# Designing a nanobody around a glutamine

A glutamine on a helix of the target, a response regulatory domain-containing protein from Bacteroidota, hydrogen-bonds to the backbone of two loops of our starting nanobody. All structures and binding effects described here are computed, not measured.

Target sequence: MNARKKILVVDDNSIHLFLIQSILLDKNYDVTVADHPQKAVELVKQNEYHLIILDIMMPDMDGFQFLDFKNTLELNKNTPVIIVSAKTDSWSIKSAFDKGASDYITKPIENEIVVRKVRDILRKH

Starting nanobody: QVQLQESGGGLVQPGGSLRLSCAASGTTFSQLPLGWYRQAPGKERELVASIFRTGITVYAESVEGRFTISRDNVKNTLYLQMNSLKPEDTAMYYCRDSYSDSWGQGTQVTVSS

Predicted structure:
């Protein structure tokens, strides 16, 4: 039996964390959540993940700073990142990809979109 | 638009120390997502250290324990204290505001005997 794919979700909004966690647990993924920057930093230094889902607009931690840090870690430098953001304009989306995002989910968070994008990115990697 | 200017580079022997400075002008310095990056000849630009708004610092594995990032919100200056320098630390060093994707012009650090 194959081990479940390990997903880290980083967001300071507990409602968003719970929602994404619930969607992904229902699909039998191994889900870890981090609601503040110190926890997220410790987790990626200590654990290898197959995917990171990252809210870019956290008041205590710029998501792009976190993305750049993750990319310095041998353990997670190749781990794909899906960015979650309320911004829907093509400029913001393009900027996220230019800064190293592997995919993008716009808020409000919708079950079908999360499931599809997570499945698709995990099959590529 | 933020303007960034690095200084403090130079030639130093292995085991030596340097302190880099990055002066920032323009908008609110204390809220900028700032970091130090470097690029060695023939290599890609890489993150060296970042400081989050909370004051939490992160470091590339290759420099952890030797380098210290800090900032002074009164002087609007980001610092990188580099100790125990090695030849592999030779690179052009840049400060960056990752939100606006603004870079300074860089300051050269050369570690050579």
């Amino acid at each position: 039996m194959n081990a479940r794919k390990k997903i880290l979700v980083v967001d300071d909004n507990s409602i968003h964390l719970f929602l994404i966690q619930s969607i992904l647990l229902d699909k039998n993924y191994d889900v870890t959540v981090a609601d503040h920057p110190q926890k997220a930093v410790e987790l990626v230094k200590q654990n290898e993940y197959h995917l990171i889902i990252l809210d870019i607009m956290m008041p205590d931690m710029d998501g792009f700073q976190f993305l750049d840090f993750k990319n310095t870690l041998e353990l997670n430098k190749n781990t794909p990142v899906i960015i979650v953001s309320a911004k829907t304009d093509s400029w913001s989306i393009k900027s996220a990809f230019d800064k190293g995002a592997s995919d993008y989910i716009t808020k409000p968070i919708e079950n079908e979109i999360v499931v599809r994008k997570v499945r698709d990115i995990l099959r590529k990697h | 638009q933020v303007q960034l200017q690095e200084s403090g580079g130079g030639l130093v022997q292995p085991g030596g120390s340097l302190r880099l400075s990055c002066a920032a002008s323009g908008t609110t310095f204390s809220q900028l997502p700032l970091g130090w990056y470097r690029q060695a000849p023939g290599k890609e630009r890489e993150l060296v250290a970042s400081i989050f708004r909370t004051g939490i610092t992160v470091y590339a594995e290759s420099v952890e324990g030797r380098f210290t990032i800090s900032r002074d919100n009164v002087k609007n200056t980001l610092y990188l204290q580099m100790n125990s320098l090695k030849p592999e630390d030779t690179a052009m060093y840049y400060c960056r505001d990752s939100y606006s994707d603004s870079w300074g012009q860089g300051t050269q650090v050369t570690v050579s005997s």

Numbering is sequential along each chain and follows no antibody scheme. The glutamine is target Gln65, held by binder Leu34 in CDR1 and Ile51 in CDR2. Around it, the target offers acidic residues (Asp60, Asp62, Asp68) and hydrophobic ones (Val41, Met61, Phe69). Each step swaps binder residues in the current lead, the best design so far.

## Step 1: Val58Ser and Tyr99His

Val58 rests against target Val41 and Phe69; Tyr99 grazes target Asp62, Lys87 and Lys99. If you make both swaps, predicted binding goes down, so the starting design stays.

His99 hydrogen-bonds to target Asp62, but Ser58 loses target Val41, and binder Arg96 loses its salt bridge to target Asp68. These losses probably outweigh the gain.

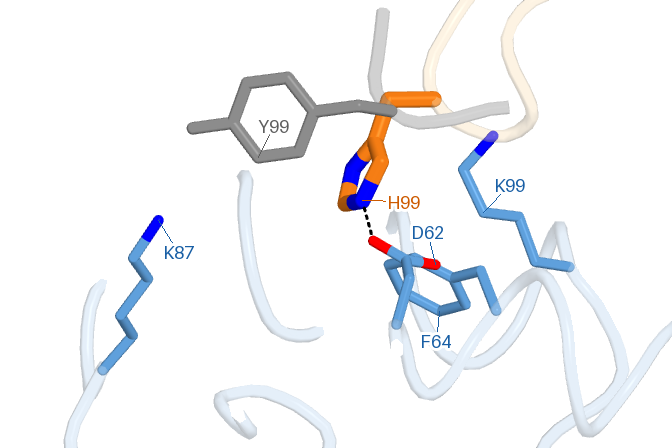
Tyr99His, with the old side chain gray, the new one orange, and target Asp62, Phe64, Lys87 and Lys99 blue. The close-ups each come from a single predicted structure, whose polar contacts are dashed; the discussion ignores those that don't recur across predictions.

## Step 2: Pro33Ala and Ile56Leu

Pro33 in CDR1 touches target Asp62 and Gln65; Ile56 in CDR2 touches target Gln38. The pair leaves the modelled hold tighter, giving a new lead.

Ala33 keeps only target Asp62, while Leu56 spreads across target Pro37, Gln38 and Val41. Leucine branches farther from the backbone, which may suit this helix surface, though either swap could be responsible.

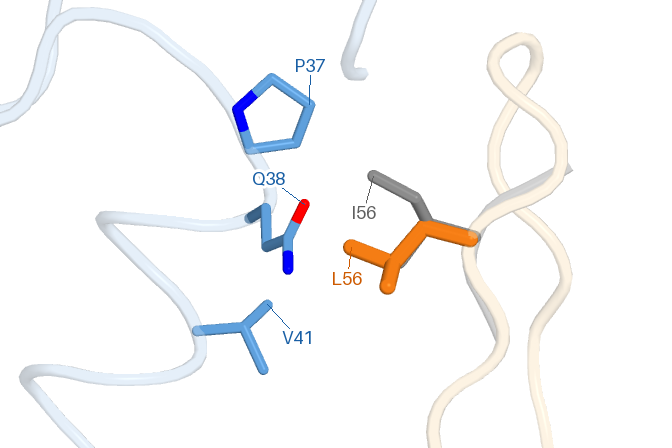
Ile56Leu beside target Pro37, Gln38 and Val41.

## Step 3: Phe52Leu

Phe52 in CDR2 lies against target Pro37, Val41, Met61 and Gln65. With Phe52Leu, the design is predicted to rank far below the current lead.

Leu52 reaches only target Met61 and Gln65, and binder Leu56 also loses target Val41. Hydrophobicity alone seems insufficient: the patch probably needs the breadth of a ring.

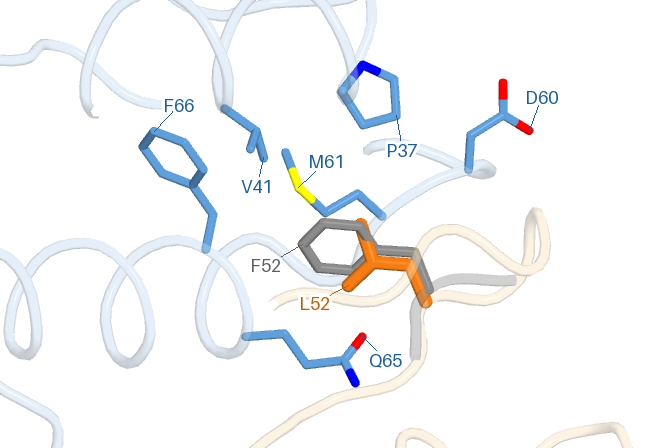
Phe52Leu among target Pro37, Val41, Met61 and Gln65.

## Step 4: Tyr99Leu

Tyr99 in CDR3 now touches target Asp62 and hydrogen-bonds to the backbone of target Pro59. If you substitute leucine, predicted binding stays put, and the lead is unchanged.

Leu99 keeps the packing without the hydrogen bond, suggesting that this bond adds little.

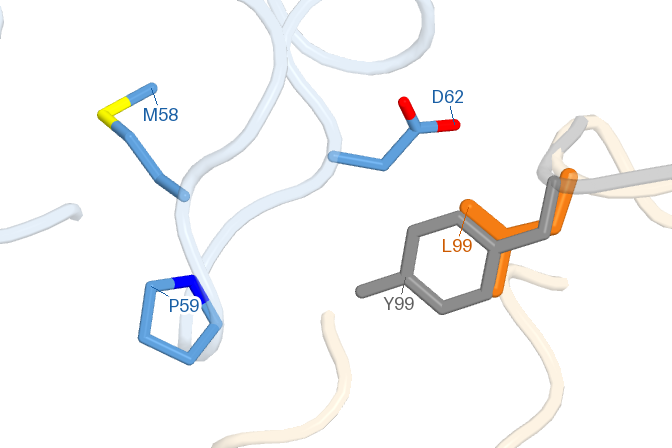
Tyr99Leu near target Met58, Pro59 and Asp62.

## Step 5: Tyr59Lys and Ser98Tyr

Tyr59 in CDR2 brushes target Phe69 and Thr72; Ser98 in CDR3 hydrogen-bonds to target Asp62. These swaps leave the computed hold about as it was, and neither is kept.

Lys59 stays peripheral. Tyr98 trades the hydrogen bond for packing against target Asp62, Phe64 and Gln65, while binder Glu64 loses its salt bridge to target Lys45. Gains and losses may cancel.

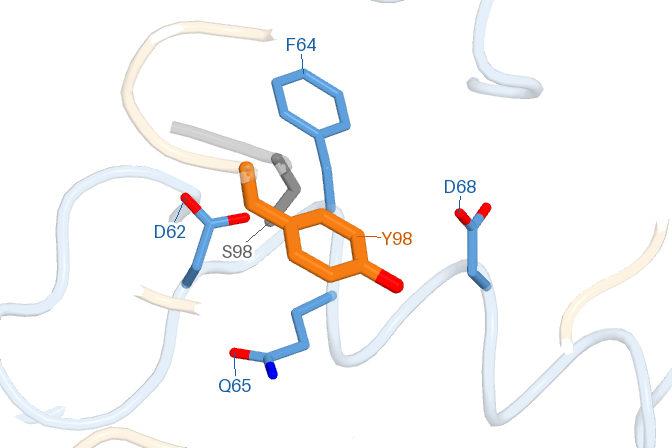
Ser98Tyr with target Asp62, Phe64, Gln65 and Asp68.

## Step 6: Thr57Pro and Ser98Arg

Thr57 in CDR2 has no lasting target contact; Ser98 bonds to target Asp62. With both swaps, the design is expected to rank above the current lead, and replaces it.

Pro57 also stays off the target. Arg98 stretches along target Phe64 and Gln65 and forms a salt bridge with target Asp68, plausibly outweighing repulsion from nearby target Lys99. Proline could also help by stiffening its loop.

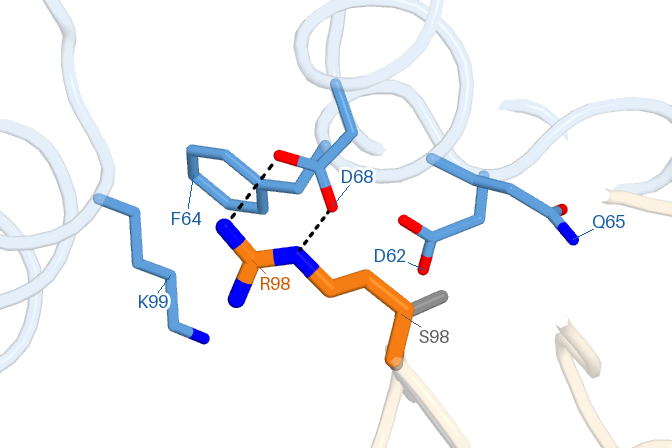
Ser98Arg with target Phe64, Gln65, Asp68 and Lys99.

## Step 7: Arg96His and Arg98Asp

Both CDR3 arginines form salt bridges with target Asp68. If you make these swaps, predicted binding drops sharply.

His96 makes no stable contact, and Asp98 puts negative charge beside target Asp62 and Asp68. Attraction has probably turned into repulsion.

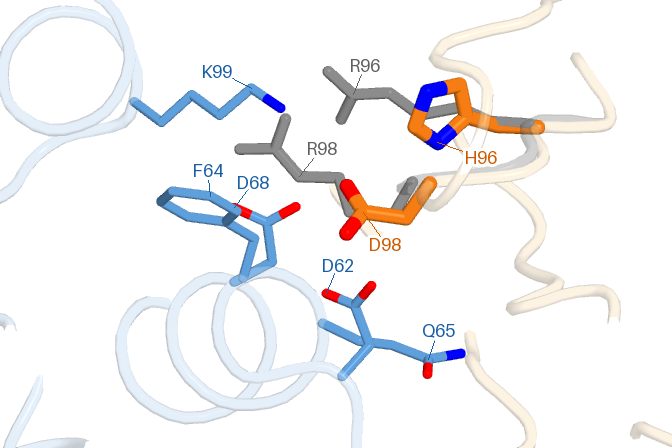
Arg96His and Arg98Asp near target Asp62, Asp68 and Lys99.

## Step 8: Leu56Met and Arg96Lys

Leu56 covers target Pro37, Gln38 and Val41; Arg96 pairs with target Asp68. The swaps leave the modelled hold much looser.

Met56 keeps all three neighbours, but Lys96 loses the salt bridge despite its positive charge. Arginine's reach and broad charged tip may be needed, although methionine could share the blame, as binder Phe52 also loses target Val41.

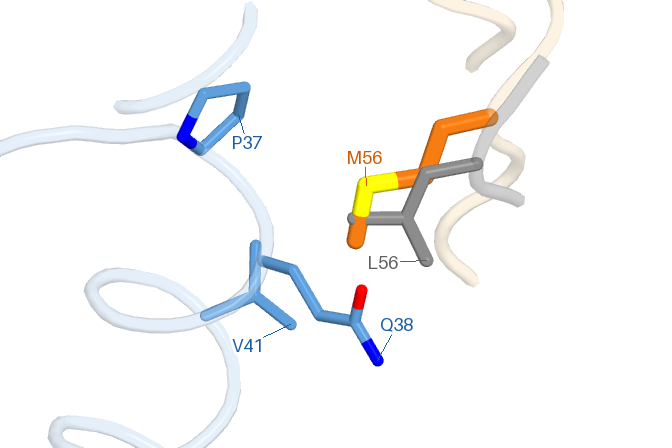
Leu56Met beside target Pro37, Gln38 and Val41.

## Step 9: Ile51Thr and Arg98Tyr

Ile51 holds target Gln65 through its backbone; Arg98 pairs with target Asp68. With these swaps, the design is predicted to rank below the current lead.

Thr51 preserves the backbone bond. Tyr98 touches target Phe64 and Gln65 but misses Asp68, a likely cost, though the two swaps cannot be separated.

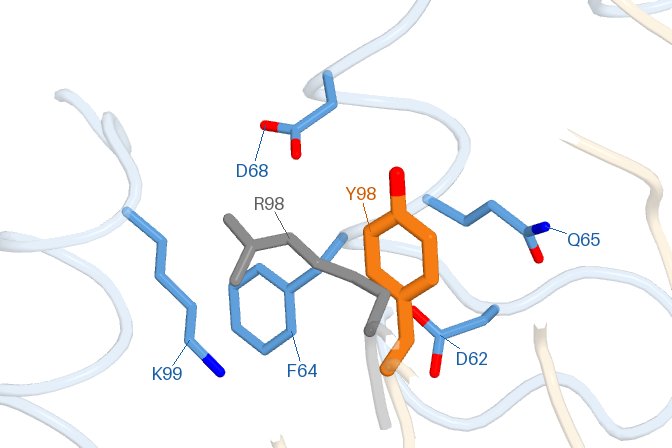
Arg98Tyr with target Phe64, Gln65 and Asp68.

## Step 10: Ala33Pro and Val58Phe

Ala33 touches target Asp62; Val58 sits against target Val41 and Phe69. If you make both swaps, computed binding falls steeply.

Pro33 regains target Gln65, and Phe58 exchanges target Val41 for Gln65. The ring may be too bulky for valine's niche, and restoring proline may undo part of the gain from step 2.

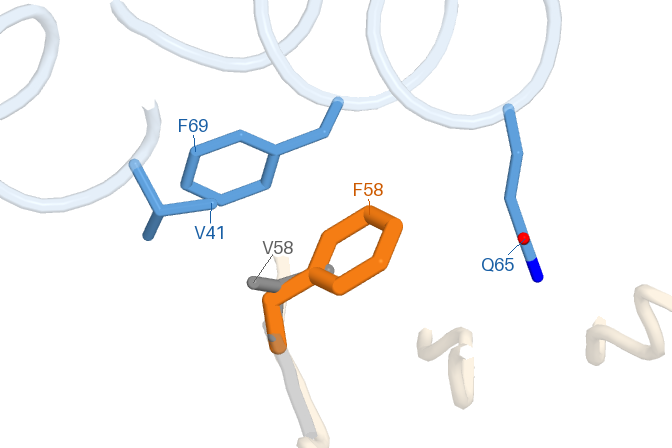
Val58Phe among target Val41, Gln65 and Phe69.

## Step 11: Phe52Tyr and Arg98Thr

In this lead, Phe52 contacts target Val41, Met61, Gln65 and Phe66, while Arg98 bridges to target Asp68. The swaps leave the predicted hold looser.

Tyr52 loses target Phe66. Thr98 hydrogen-bonds to target Asp62 but gives up the salt bridge. Either loss could explain the decline.

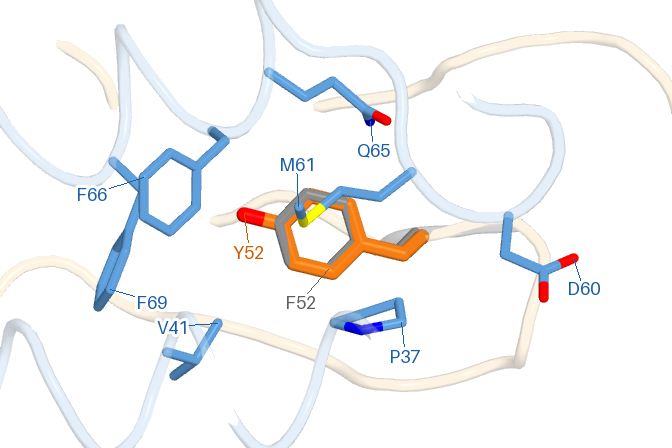
Phe52Tyr among target Val41, Met61, Gln65 and Phe66.

## Step 12: Ala33Tyr and Leu34His

Ala33 meets target Asp62, and the Leu34 backbone holds target Gln65. With both CDR1 swaps, the design is expected to rank far below the current lead.

Tyr33 adds a hydrogen bond to the backbone of target Pro59, and His34 keeps its backbone bond. Binder Arg98 loses some packing, but the contacts hardly explain so large a fall.

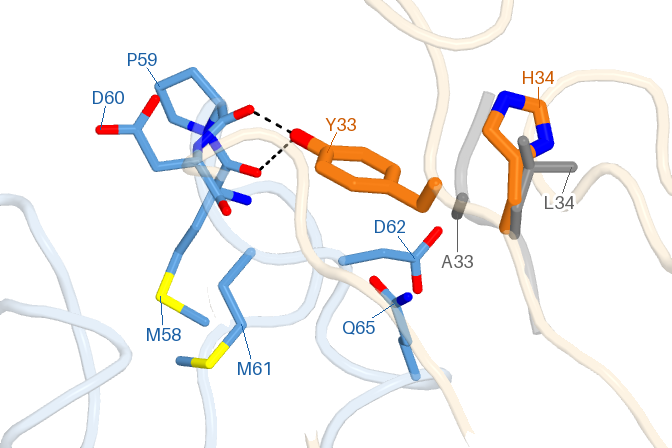
Ala33Tyr and Leu34His near target Pro59, Asp62 and Gln65.

## Step 13: Ser50Arg and Asp101Thr

Ser50 in CDR2 sits against target Gln65; Asp101 in CDR3 has no consistent target partner. If you make these swaps, predicted binding goes far down.

The variant cannot be placed reliably on the target, so its contacts are unknown. One possibility is that arginine crowds the central glutamine.

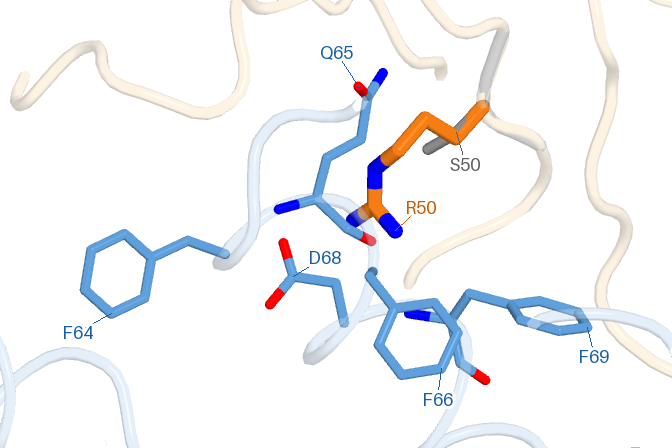
Ser50Arg, laid onto the earlier design's pose, with target Gln65, Asp68 and Phe69.

## Step 14: Phe52Tyr and Pro57Thr

Phe52 contacts target Val41, Met61, Gln65 and Phe66; Pro57 has no regular partner. This pair leaves the computed hold looser.

Tyr52 gains target Pro37 but loses Val41 and Phe66, while Thr57 stays clear. Both designs containing Tyr52 decline, so its hydroxyl may suit this oily patch poorly, though each carries a second swap.

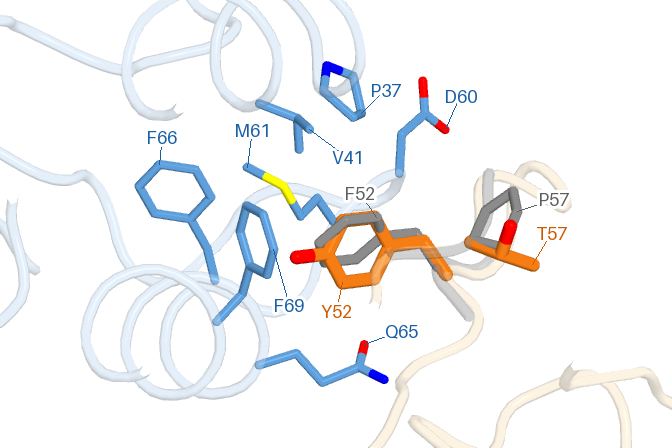
Phe52Tyr and Pro57Thr with target Pro37, Val41, Met61 and Phe66.

## Step 15: Thr54Asn

Thr54 in CDR2 leans on target Asp60. With Thr54Asn, the design is predicted to rank above the current lead, and takes its place.

Asn54 and its binder neighbour Arg53 now both form backbone-to-backbone hydrogen bonds with target Asp60. Asparagine tolerates turn shapes that threonine resists, so it probably lets the loop settle against the target.

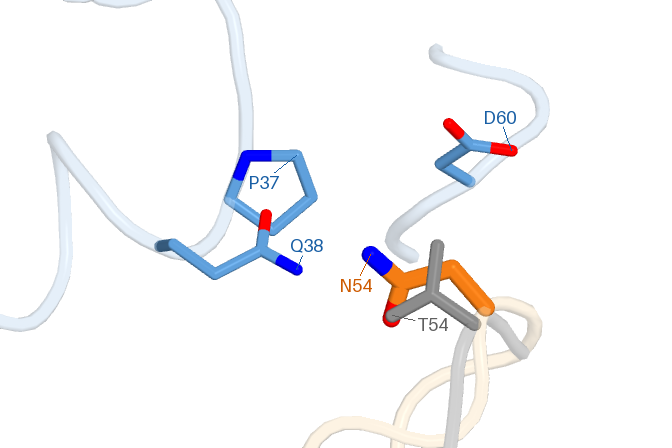
Thr54Asn near target Pro37, Gln38 and Asp60.

## Step 16: Arg98Asn

Arg98 pairs with target Asp68 and touches target Phe64, Gln65 and Lys99. If you substitute asparagine, predicted binding stays about level, and arginine is retained.

Asn98 touches target Gln65 and hydrogen-bonds to Asp68. A neutral partner for that aspartate apparently suffices, perhaps because it also avoids repelling target Lys99.

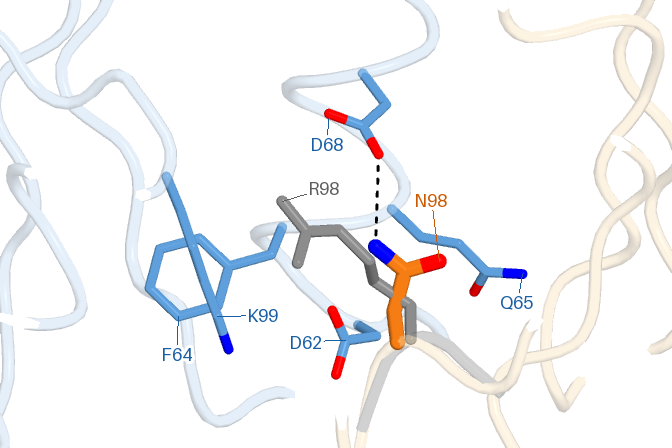
Arg98Asn with target Gln65, Asp68 and Lys99.

## Step 17: Thr28Asp and Phe29Val

Neither CDR1 residue makes lasting contact with the target. The swaps leave the modelled hold essentially as it was, and are not kept.

Asp28 and Val29 also lie outside the interface, which probably explains the indifference.

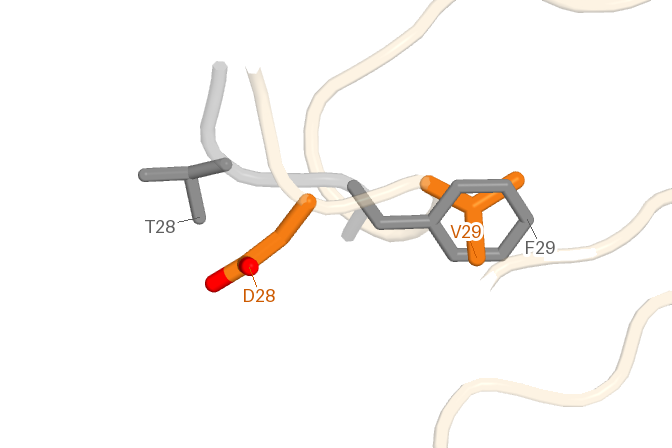
Thr28Asp and Phe29Val, with no target residue near enough to draw.

## Step 18: Ser30Arg

Ser30 in CDR1 has no stable target partner. With Ser30Arg, the design is expected to rank alongside the current lead, which stays.

Arg30 finds no partner either. Positive charge seems to offer little without a target acid to pair with.

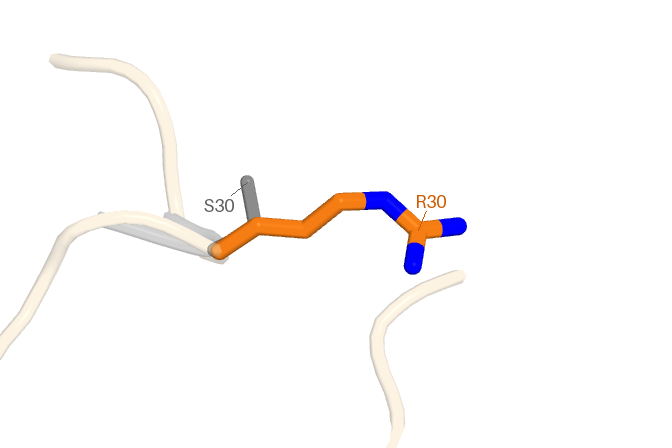
Ser30Arg, with no target residue within drawing range.

## The final design

The best design comes from step 15 and carries Pro33Ala, Thr54Asn, Ile56Leu, Thr57Pro and Ser98Arg. It is predicted to bind far better than the start, with a confidently modelled interface.

Final sequence: QVQLQESGGGLVQPGGSLRLSCAASGTTFSQLALGWYRQAPGKERELVASIFRNGLPVYAESVEGRFTISRDNVKNTLYLQMNSLKPEDTAMYYCRDRYSDSWGQGTQVTVSS

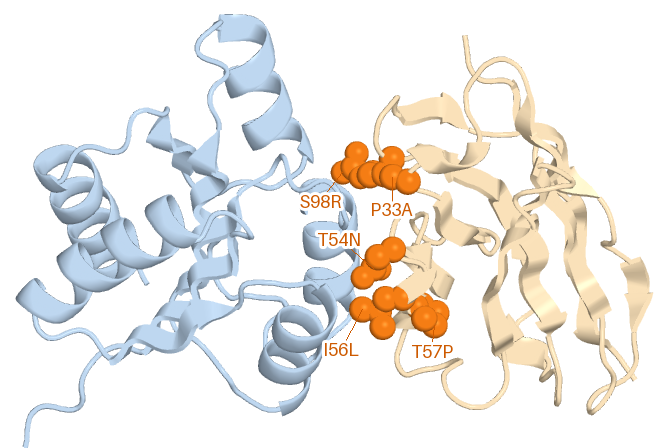
The final complex, with the target pale blue, the binder pale orange and side chains changed from the start as orange spheres.

## What this target wants

The predictions favor holding target Gln65 with the backbone of binder residues 34 and 51, with small Ala33 and Ser50 alongside. The hydrophobic surface around target Val41 suits binder Phe52, Leu56 and Val58, with the clearest evidence for the phenylalanine. Binder Asn54 appears to help CDR2 pair with the backbone of target Asp60.

For target Asp68, they favor binder Arg96 plus a side chain at position 98 that bonds to it, either arginine or asparagine. The binder's framework adds Tyr37 and Leu47 there, and Glu64 opposite target Lys45, although no step varies these. Binder positions 28 to 30 tolerate the swaps tried, and 99 accepts leucine.

The predictions argue against leucine at binder position 52. Less firmly, because the swaps come in pairs, they also discourage tyrosine there, bulk at 33 or 50, serine or phenylalanine at 58, replacing Arg96, and negative charge at 98.